# Redesigning a minibinder for a YdhG-like domain-containing protein

The target is a YdhG-like domain-containing protein.

Target sequence: MRSAARPKALVAAWFDFLTPGQRPTCEALQAAIRNAAPDVMEAVKWGNLVFSVHDVVFAAIVPHKAHANLQIFNGSQLPPGLPPLDGVGRGPRTLRCRFTQPVDRVAVEMVISASAALARRLGQSRPPRGGGFFSSSEGSPDSM

Starting binder: MKIAEKYFKKYDVPPVVQRVALSLIEKQIENGLAPEDADDLIEFLVRFALFIYKRYGGKLPDLN

In silico complex, binder last:
Amino acid sequence: MRSAARPKALVAAWFDFLTPGQRPTCEALQAAIRNAAPDVMEAVKWGNLVFSVHDVVFAAIVPHKAHANLQIFNGSQLPPGLPPLDGVGRGPRTLRCRFTQPVDRVAVEMVISASAALARRLGQSRPPRGGGFFSSSEGSPDSM
Amino acid sequence: MKIAEKYFKKYDVPPVVQRVALSLIEKQIENGLAPEDADDLIEFLVRFALFIYKRYGGKLPDLN
Repeated sequence: MRSAARPKALVAAWFDFLTPGQRPTCEALQAAIRNAAPDVMEAVKWGNLVFSVHDVVFAAIVPHKAHANLQIFNGSQLPPGLPPLDGVGRGPRTLRCRFTQPVDRVAVEMVISASAALARRLGQSRPPRGGGFFSSSEGSPDSM
Repeated sequence: MKIAEKYFKKYDVPPVVQRVALSLIEKQIENGLAPEDADDLIEFLVRFALFIYKRYGGKLPDLN
């Protein structure tokens, strides 16, 4: 019997849905993210694969037809010296990953390490199960 | 939304799936969906919602 959708089952379904062009890049991004932030939790939200630590969502993989974007929700708050990211203002930052080129694992890991560290600090200063209480007031979505 | 309606018609999307797809699209707009990416992403979200609907026996899990 088919079970109700659980977060892990939905992540598997999300990868099954990807085109053959999308899947290798998205898998490489997922692997790099897991390597840089082994405590990350994964979920499918808003049609994307999202990553959180301490209940703070900080990144997403957003597939397109010829590239995938690594979206960094707290990207406007990251320290200097990281690989360049696209975006301005209080909004998220983006690293575009074209399917025709290998994922720059080092760049992804540097950005994710910094973003996850910031997310952990925010999560430590929030009530347990802090989820949506304070969501969307900064450039980082906070959803469960 | 005219882009979403194009894809609802193209893929013969049931009303329950249309409502879910619109919810996903709205979240993407809130997250800063660029206008030049809108058609591509909206089609992806419509197809994804329909795929999950079919995979889960005509029931849609929470995709939010």

All structures and outcomes here are computed predictions, not measurements.

## Round 1: L24Y+I52F

Swapping L24Y and I52F into the starting binder is predicted to be damaging. On the binder's second helix, tyrosine 24 rests against target W46, as leucine did. On the third helix, I52 only grazes target L10 and A13, whereas the larger phenylalanine packs against them and reaches W14.

Elsewhere, binder L41 picks up target V62 and binder L63 picks up target V44, while binder F51 loses target A13. The added packing does not make a better design, and neither swap can be blamed alone. The starting design stays.

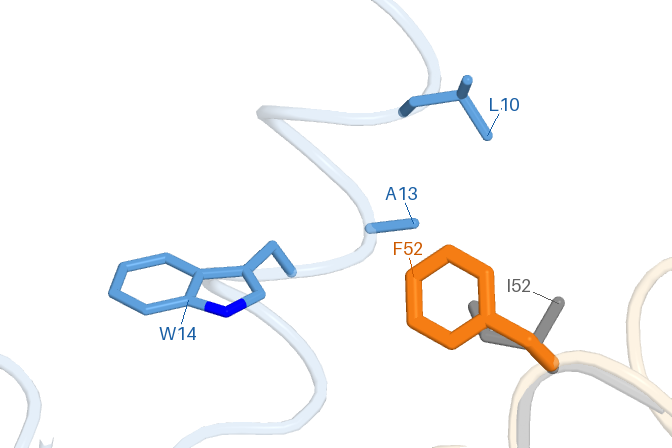
I52F beside target L10, A13 and W14, with the old side chain in gray, the new one in orange and target residues in blue. Dashes in these pictures mark polar contacts in a single prediction; a bond that most other predictions lack is treated as absent in the text.

## Round 2: E43F+F51L

E43F+F51L is predicted to be severely damaging. Both positions lie on the binder's third helix, where E43 only brushes target K65 but F51 lies across target A13, D16 and F17. After the swaps, the binder cannot be placed reliably on the target. Losing the broad ring at 51 is a plausible cause, though this pair cannot separate it from the loss of charge at 43.

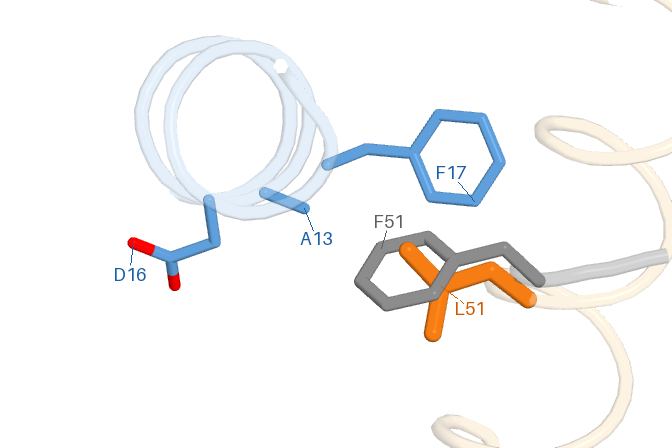
F51L with target A13, D16 and F17.

## Round 3: R47Y

The prediction for R47Y is that it is damaging. Binder R47, on the third helix, leans on target F17, and tyrosine keeps that contact. Pairing aromatic rings looks reasonable locally, but the backbone hydrogen bond from binder N31 to target Q71 disappears. The stiffer side chain may alter how the binder sits.

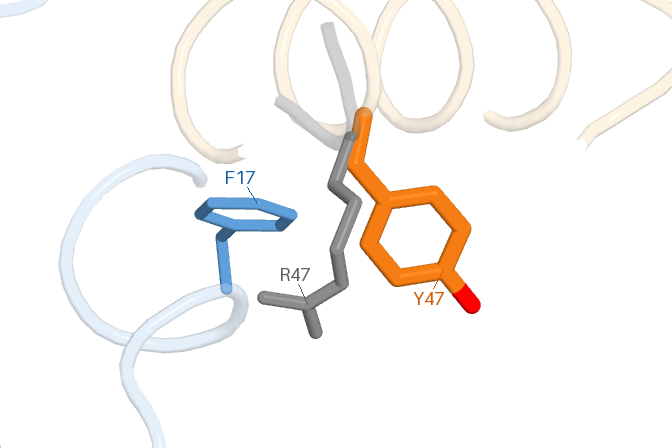
R47Y next to target F17.

## Round 4: F44W

F44W is predicted to be tolerated, with no clear gain or loss. From the third helix, binder F44 contacts target F17, L18 and P63. Tryptophan keeps F17 and P63 and trades L18 for target W14 and G47. This largely nonpolar patch seems to have room for a bigger ring without rewarding it, so the starting design remains the best so far.

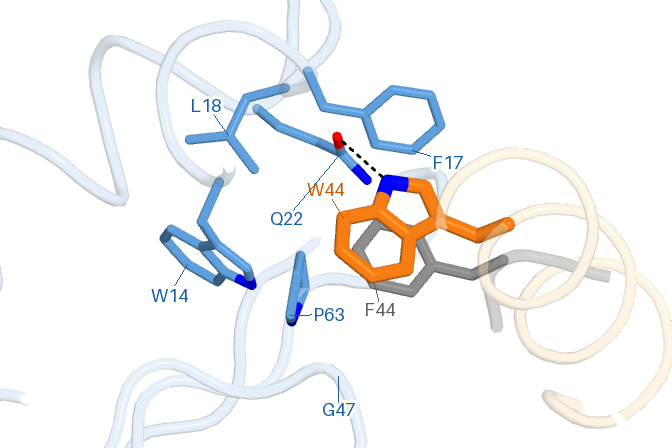
F44W among target W14, F17, L18, Q22, G47 and P63.

## Round 5: N64Q

At the binder's C-terminus, N64Q is predicted to be damaging. Asparagine sits against target W46, while glutamine only skims target K45 and W46. The backbone hydrogen bond between binder N31 and target Q71 is lost as well. Glutamine carries the same amide on a longer chain, which suggests that reach matters here.

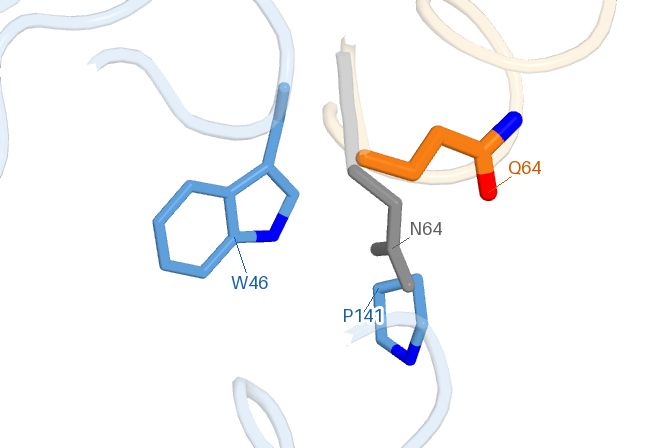
N64Q with target W46 and P141.

## Round 6: N31L

N31L, on the second helix, is predicted to be advantageous. Binder N31 makes a backbone hydrogen bond to target Q71. With leucine, that bond gives way to packing against target W46, which binder L24, K27 and N64 also touch in the starting design.

A nonpolar side chain suits tryptophan's broad ring, and covering it more fully probably outweighs the lost bond. N31L is carried forward as the best design so far.

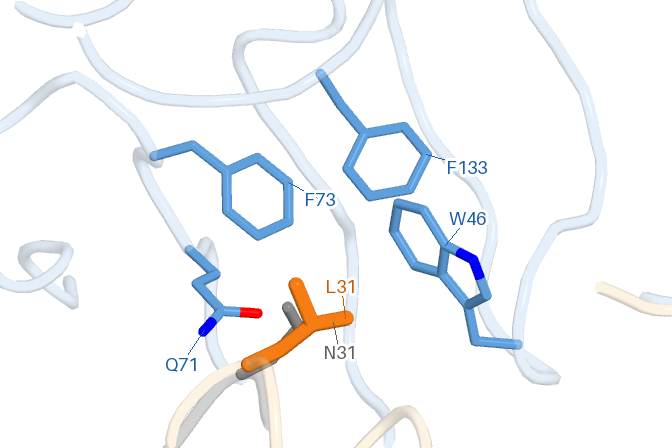
N31L with target W46, Q71, F73 and F133.

## Round 7: L45Y+F51M

Together, L45Y and F51M are predicted to be strongly damaging. Binder L45, on the third helix, lies against target G47. Tyrosine keeps that contact and adds both packing and a hydrogen bond with target N48. Methionine at binder position 51 holds on to target A13 and F17 but loses D16.

Either the bulk at 45 or the missing ring at 51 could be responsible. The new hydrogen bond is not enough to save the pair.

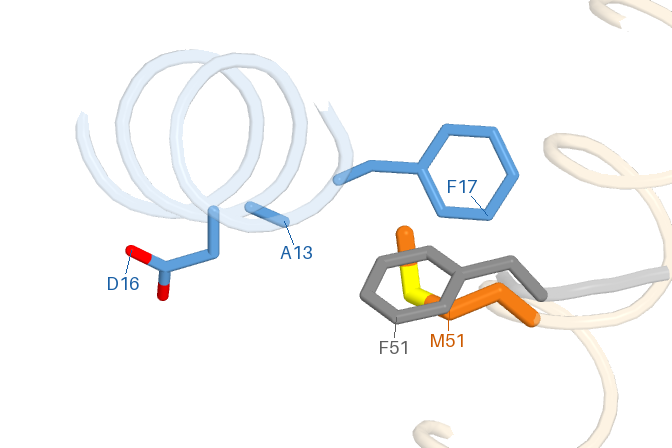
F51M beside target A13, D16 and F17.

## Round 8: R47W

R47W comes out as damaging in the prediction. Binder residue 47 contacts target F17 before and after, so the contacts do not explain the drop. Since tyrosine also fared worse, arginine's flexibility or charge may offer something that a large ring cannot.

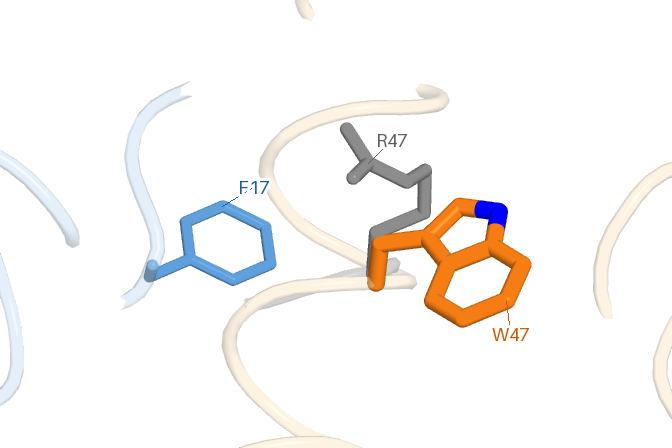
R47W next to target F17.

## Round 9: R55K

R55K is predicted to be tolerated, leaving the design about level. Binder R55, on the third helix, touches target A13 and forms a salt bridge with target D16. Lysine retains the positive charge and the A13 contact but does not make the bridge, which therefore seems dispensable. With nothing gained, R55 stays.

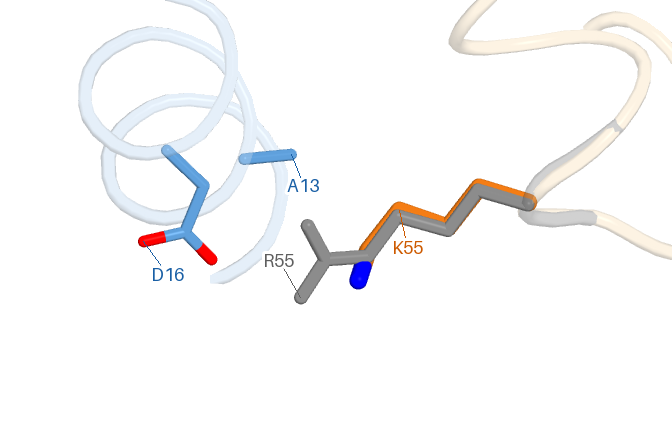
R55K with target A13 and D16.

## Round 10: L24K

The swap L24K is predicted to be highly damaging. Binder L24 helps cover target W46, and with lysine there, no dependable bound arrangement emerges. Lysine can lie against tryptophan, as binder K27 does, but position 24 may be too enclosed for a charge. A compact nonpolar residue appears to suit it, which is also consistent with the tyrosine-containing pair in round 1.

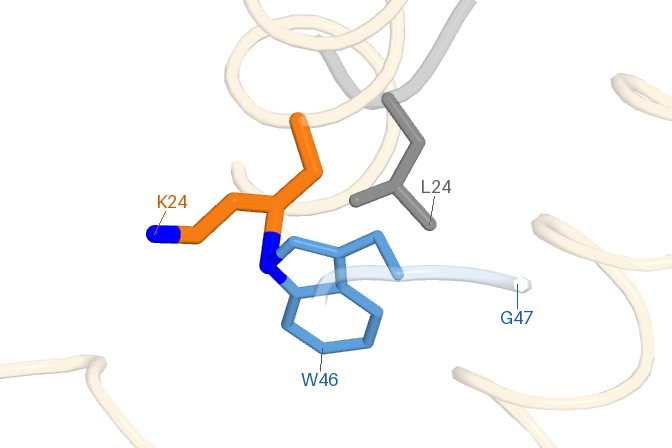
L24K beside target W46 and G47.

## Round 11: F51L

On its own, F51L is predicted to be severely damaging. The binder's phenylalanine spans target A13, D16 and F17, and the leucine variant has no trustworthy placement. Leucine is still hydrophobic, so the ring's size and flat shape probably matter. This swap could account for round 2 by itself, and it casts suspicion on F51M in round 7.

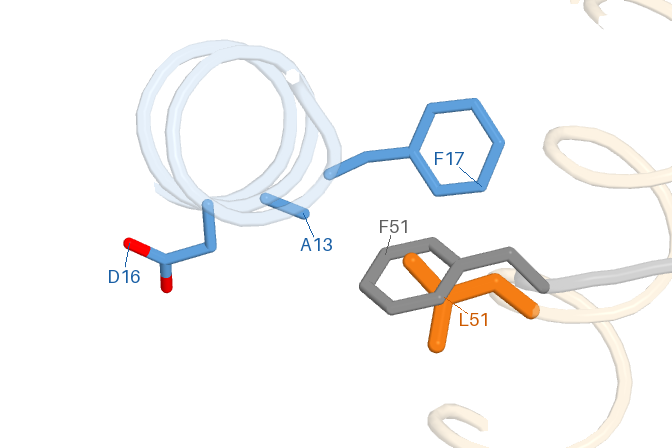
F51L alongside target A13, D16 and F17.

## Round 12: F48E+L63R

Combining F48E with L63R is predicted to be very damaging. Binder F48 reaches from the third helix to target W14, F17, V44 and G47. In the binder's tail, L63 touches target L10 and makes a backbone-to-backbone hydrogen bond with target W46.

The variant's position on the target is too uncertain to read contacts from. Both swaps put charges against nonpolar surface, where shedding water is likely to be costly, but their separate effects are unknown.

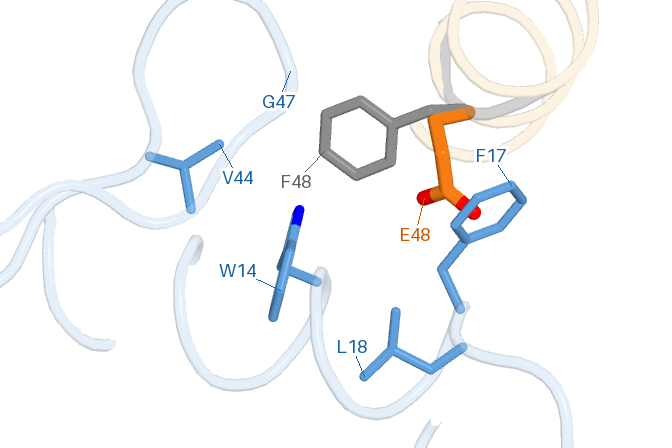
F48E with target W14, F17, L18, V44 and G47, with the variant overlaid on the earlier design's pose.

## Round 13: M1N

M1N, at the binder's N-terminus, is predicted to be advantageous. Neither methionine nor asparagine makes a lasting contact with the target, so the interface offers no explanation. A polar residue generally suits an exposed chain end, though that is only a guess at the cause. The best design so far now carries M1N+N31L.

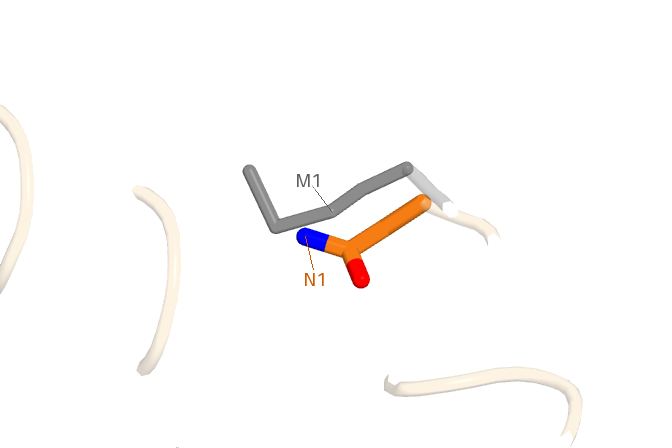
M1N, with no target residue near enough to be drawn.

## Round 14: Q28A+R47W

For Q28A+R47W, the predicted effect is severely damaging. Binder Q28, on the second helix, hydrogen bonds to target N48 and to the backbone of target W46, while binder R47 rests on target F17. The variant settles into no convincing complex.

Alanine cannot make glutamine's side-chain bonds. R47W alone did less harm in round 8, which points to an added cost from Q28A, although that earlier design also lacked M1N.

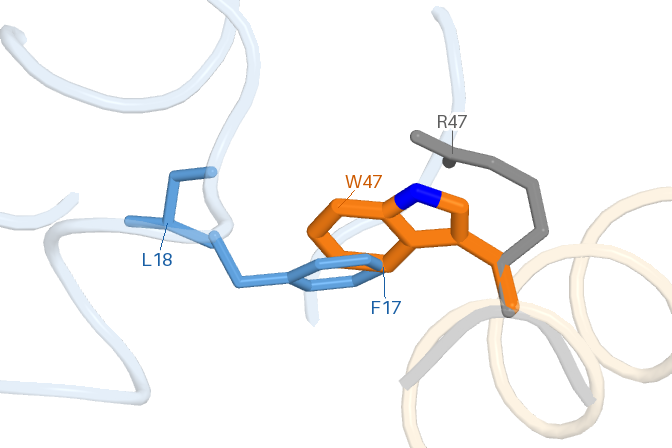
R47W with target F17 and L18, with the variant superimposed on the earlier design's pose.

## Round 15: L41V

L41V is predicted to be tolerated, with little overall change. Binder L41, on the third helix, packs against target H64, which the shorter valine hardly reaches. Binder Q28 also loses its hydrogen bond to target N48, and binder L45 its contact with target G47. These losses apparently cost little, but the swap brings no benefit and is not kept.

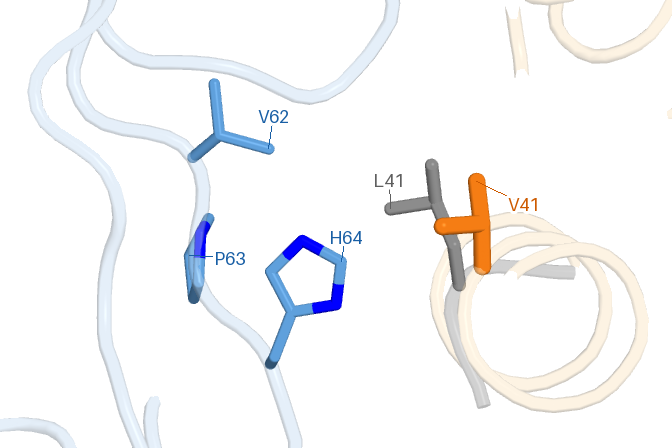
L41V beside target V62, P63 and H64.

## Round 16: A34I

The prediction for A34I is neutral: the swap is tolerated. Position 34 lies in the loop between the binder's second and third helices, and neither side chain touches the target consistently. Neighboring binder L33 gains packing against target Q71, without a clear payoff. The best design so far is unchanged.

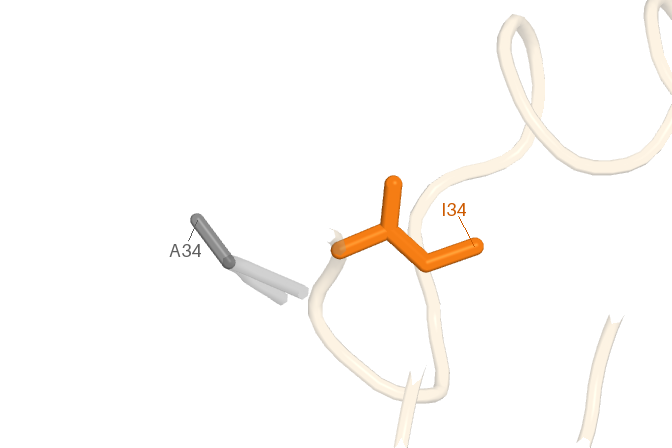
A34I, with the old binder overlaid on the new pose and no target residue close enough to be drawn.

## Round 17: F44M

F44M is predicted to be tolerated, performing about as well as the best design so far. Methionine preserves the binder's contacts with target F17 and P63 and gives up target L18, while binder L33 gains target Q71. Taken with F44W, this suggests that position 44 accepts sizeable nonpolar side chains of different shapes. F44 stays.

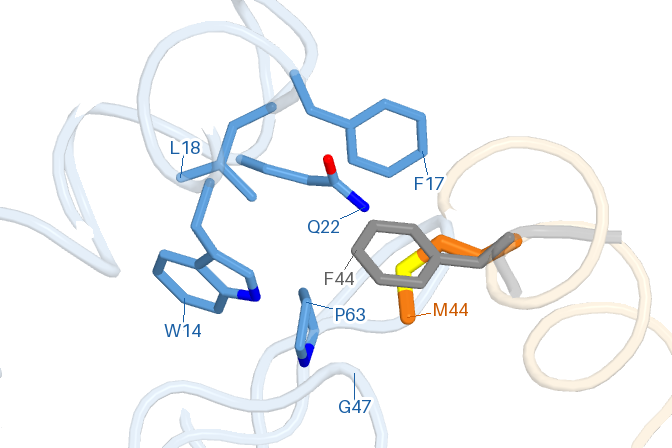
F44M among target W14, F17, L18, Q22, G47 and P63.

## Round 18: L63F+N64E

In the binder's tail, L63F+N64E is predicted to be damaging. Position 63 loses its packing against target L10 and its backbone hydrogen bond with target W46, leaving phenylalanine in glancing contact with K45 and W46. Position 64 loses target W46 too, and its glutamate only brushes target K45, forming no salt bridge.

Binder Y56 also parts from target L10. The tail seems to lose its seat, though either swap could be the cause.

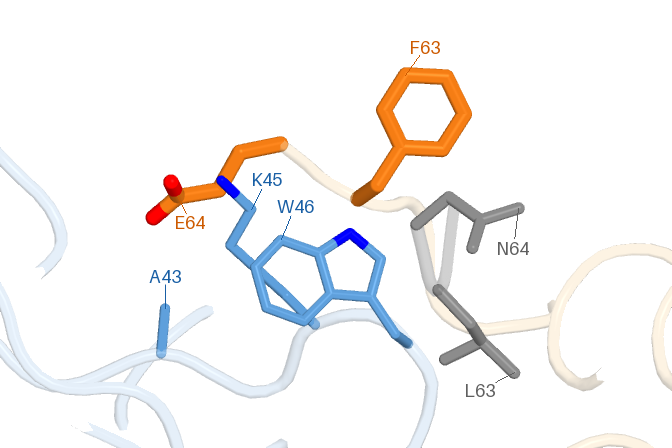
L63F+N64E with target A43, K45 and W46, with the old binder overlaid on the new pose.

## Round 19: A34I+L41V

Made together, A34I and L41V are predicted to be advantageous. Binder I34 now lightly touches target V62, where alanine had no steady contact. Binder V41 packs against target V62 as well as H64, leucine's old partner. Nearby, binder L33 gains a backbone hydrogen bond to target Q71 and packs against Q71 and F73.

In exchange, binder D37 leaves target H64, and binder E43 loses a salt bridge to target K65. Each swap was neutral alone in the same design, so the benefit belongs to the pair. Perhaps more bulk at 34 and less at 41 let the loop settle against the target. Both are kept.

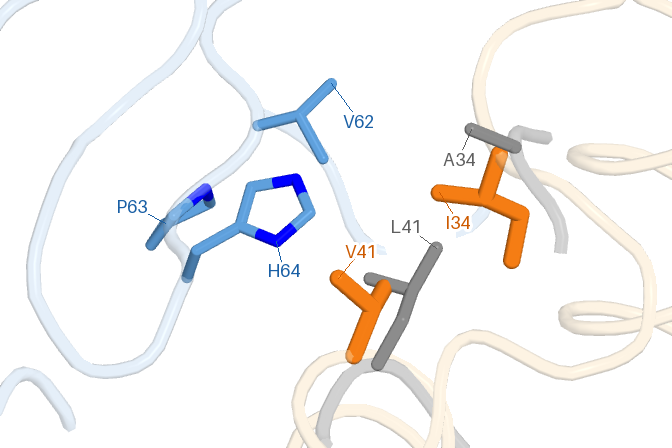
A34I+L41V with target V62, P63 and H64.

## The resulting design: M1N+N31L+A34I+L41V

The best design overall carries M1N+N31L+A34I+L41V. It is predicted to be far better than the starting binder, and its interface is modelled with confidence.

Final sequence: NKIAEKYFKKYDVPPVVQRVALSLIEKQIELGLIPEDADDVIEFLVRFALFIYKRYGGKLPDLN

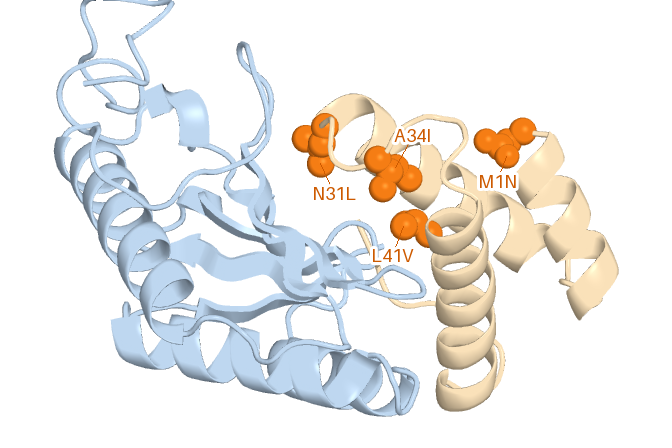
The whole final complex, with the target in pale blue, the binder in pale orange and the side chains that differ from the start as orange spheres.

## What this target wants from a binder

The predictions favor nonpolar cover for target W46, with leucines at binder positions 24 and 31 alongside K27. They also favor keeping binder Q28 and the L63–N64 tail, which supply hydrogen bonds to the target backbone there, although Q28 and L63 were changed only in pairs.

Around target W14 and F17, the binder's third helix carries the interface. Phenylalanine is strongly preferred to leucine at 51, and F48 looks worth keeping, judging by its contacts and a paired swap. Position 44 accepts phenylalanine, tryptophan or methionine, and 55 takes arginine or lysine. At 47, arginine does better than either ring tried.

Near target V62, H64 and Q71, the predictions favor the branched nonpolar pair I34 and V41, with binder L33 packing beside them and binder D40 keeping its hydrogen bonds to target H64 and K65. Asparagine at binder position 1 is favored for no visible reason.

The changes to avoid, by these predictions, are placing charges in the binder's nonpolar contact patches, removing the ring at 51, putting a large aromatic at 47 and lengthening the side chain at 64.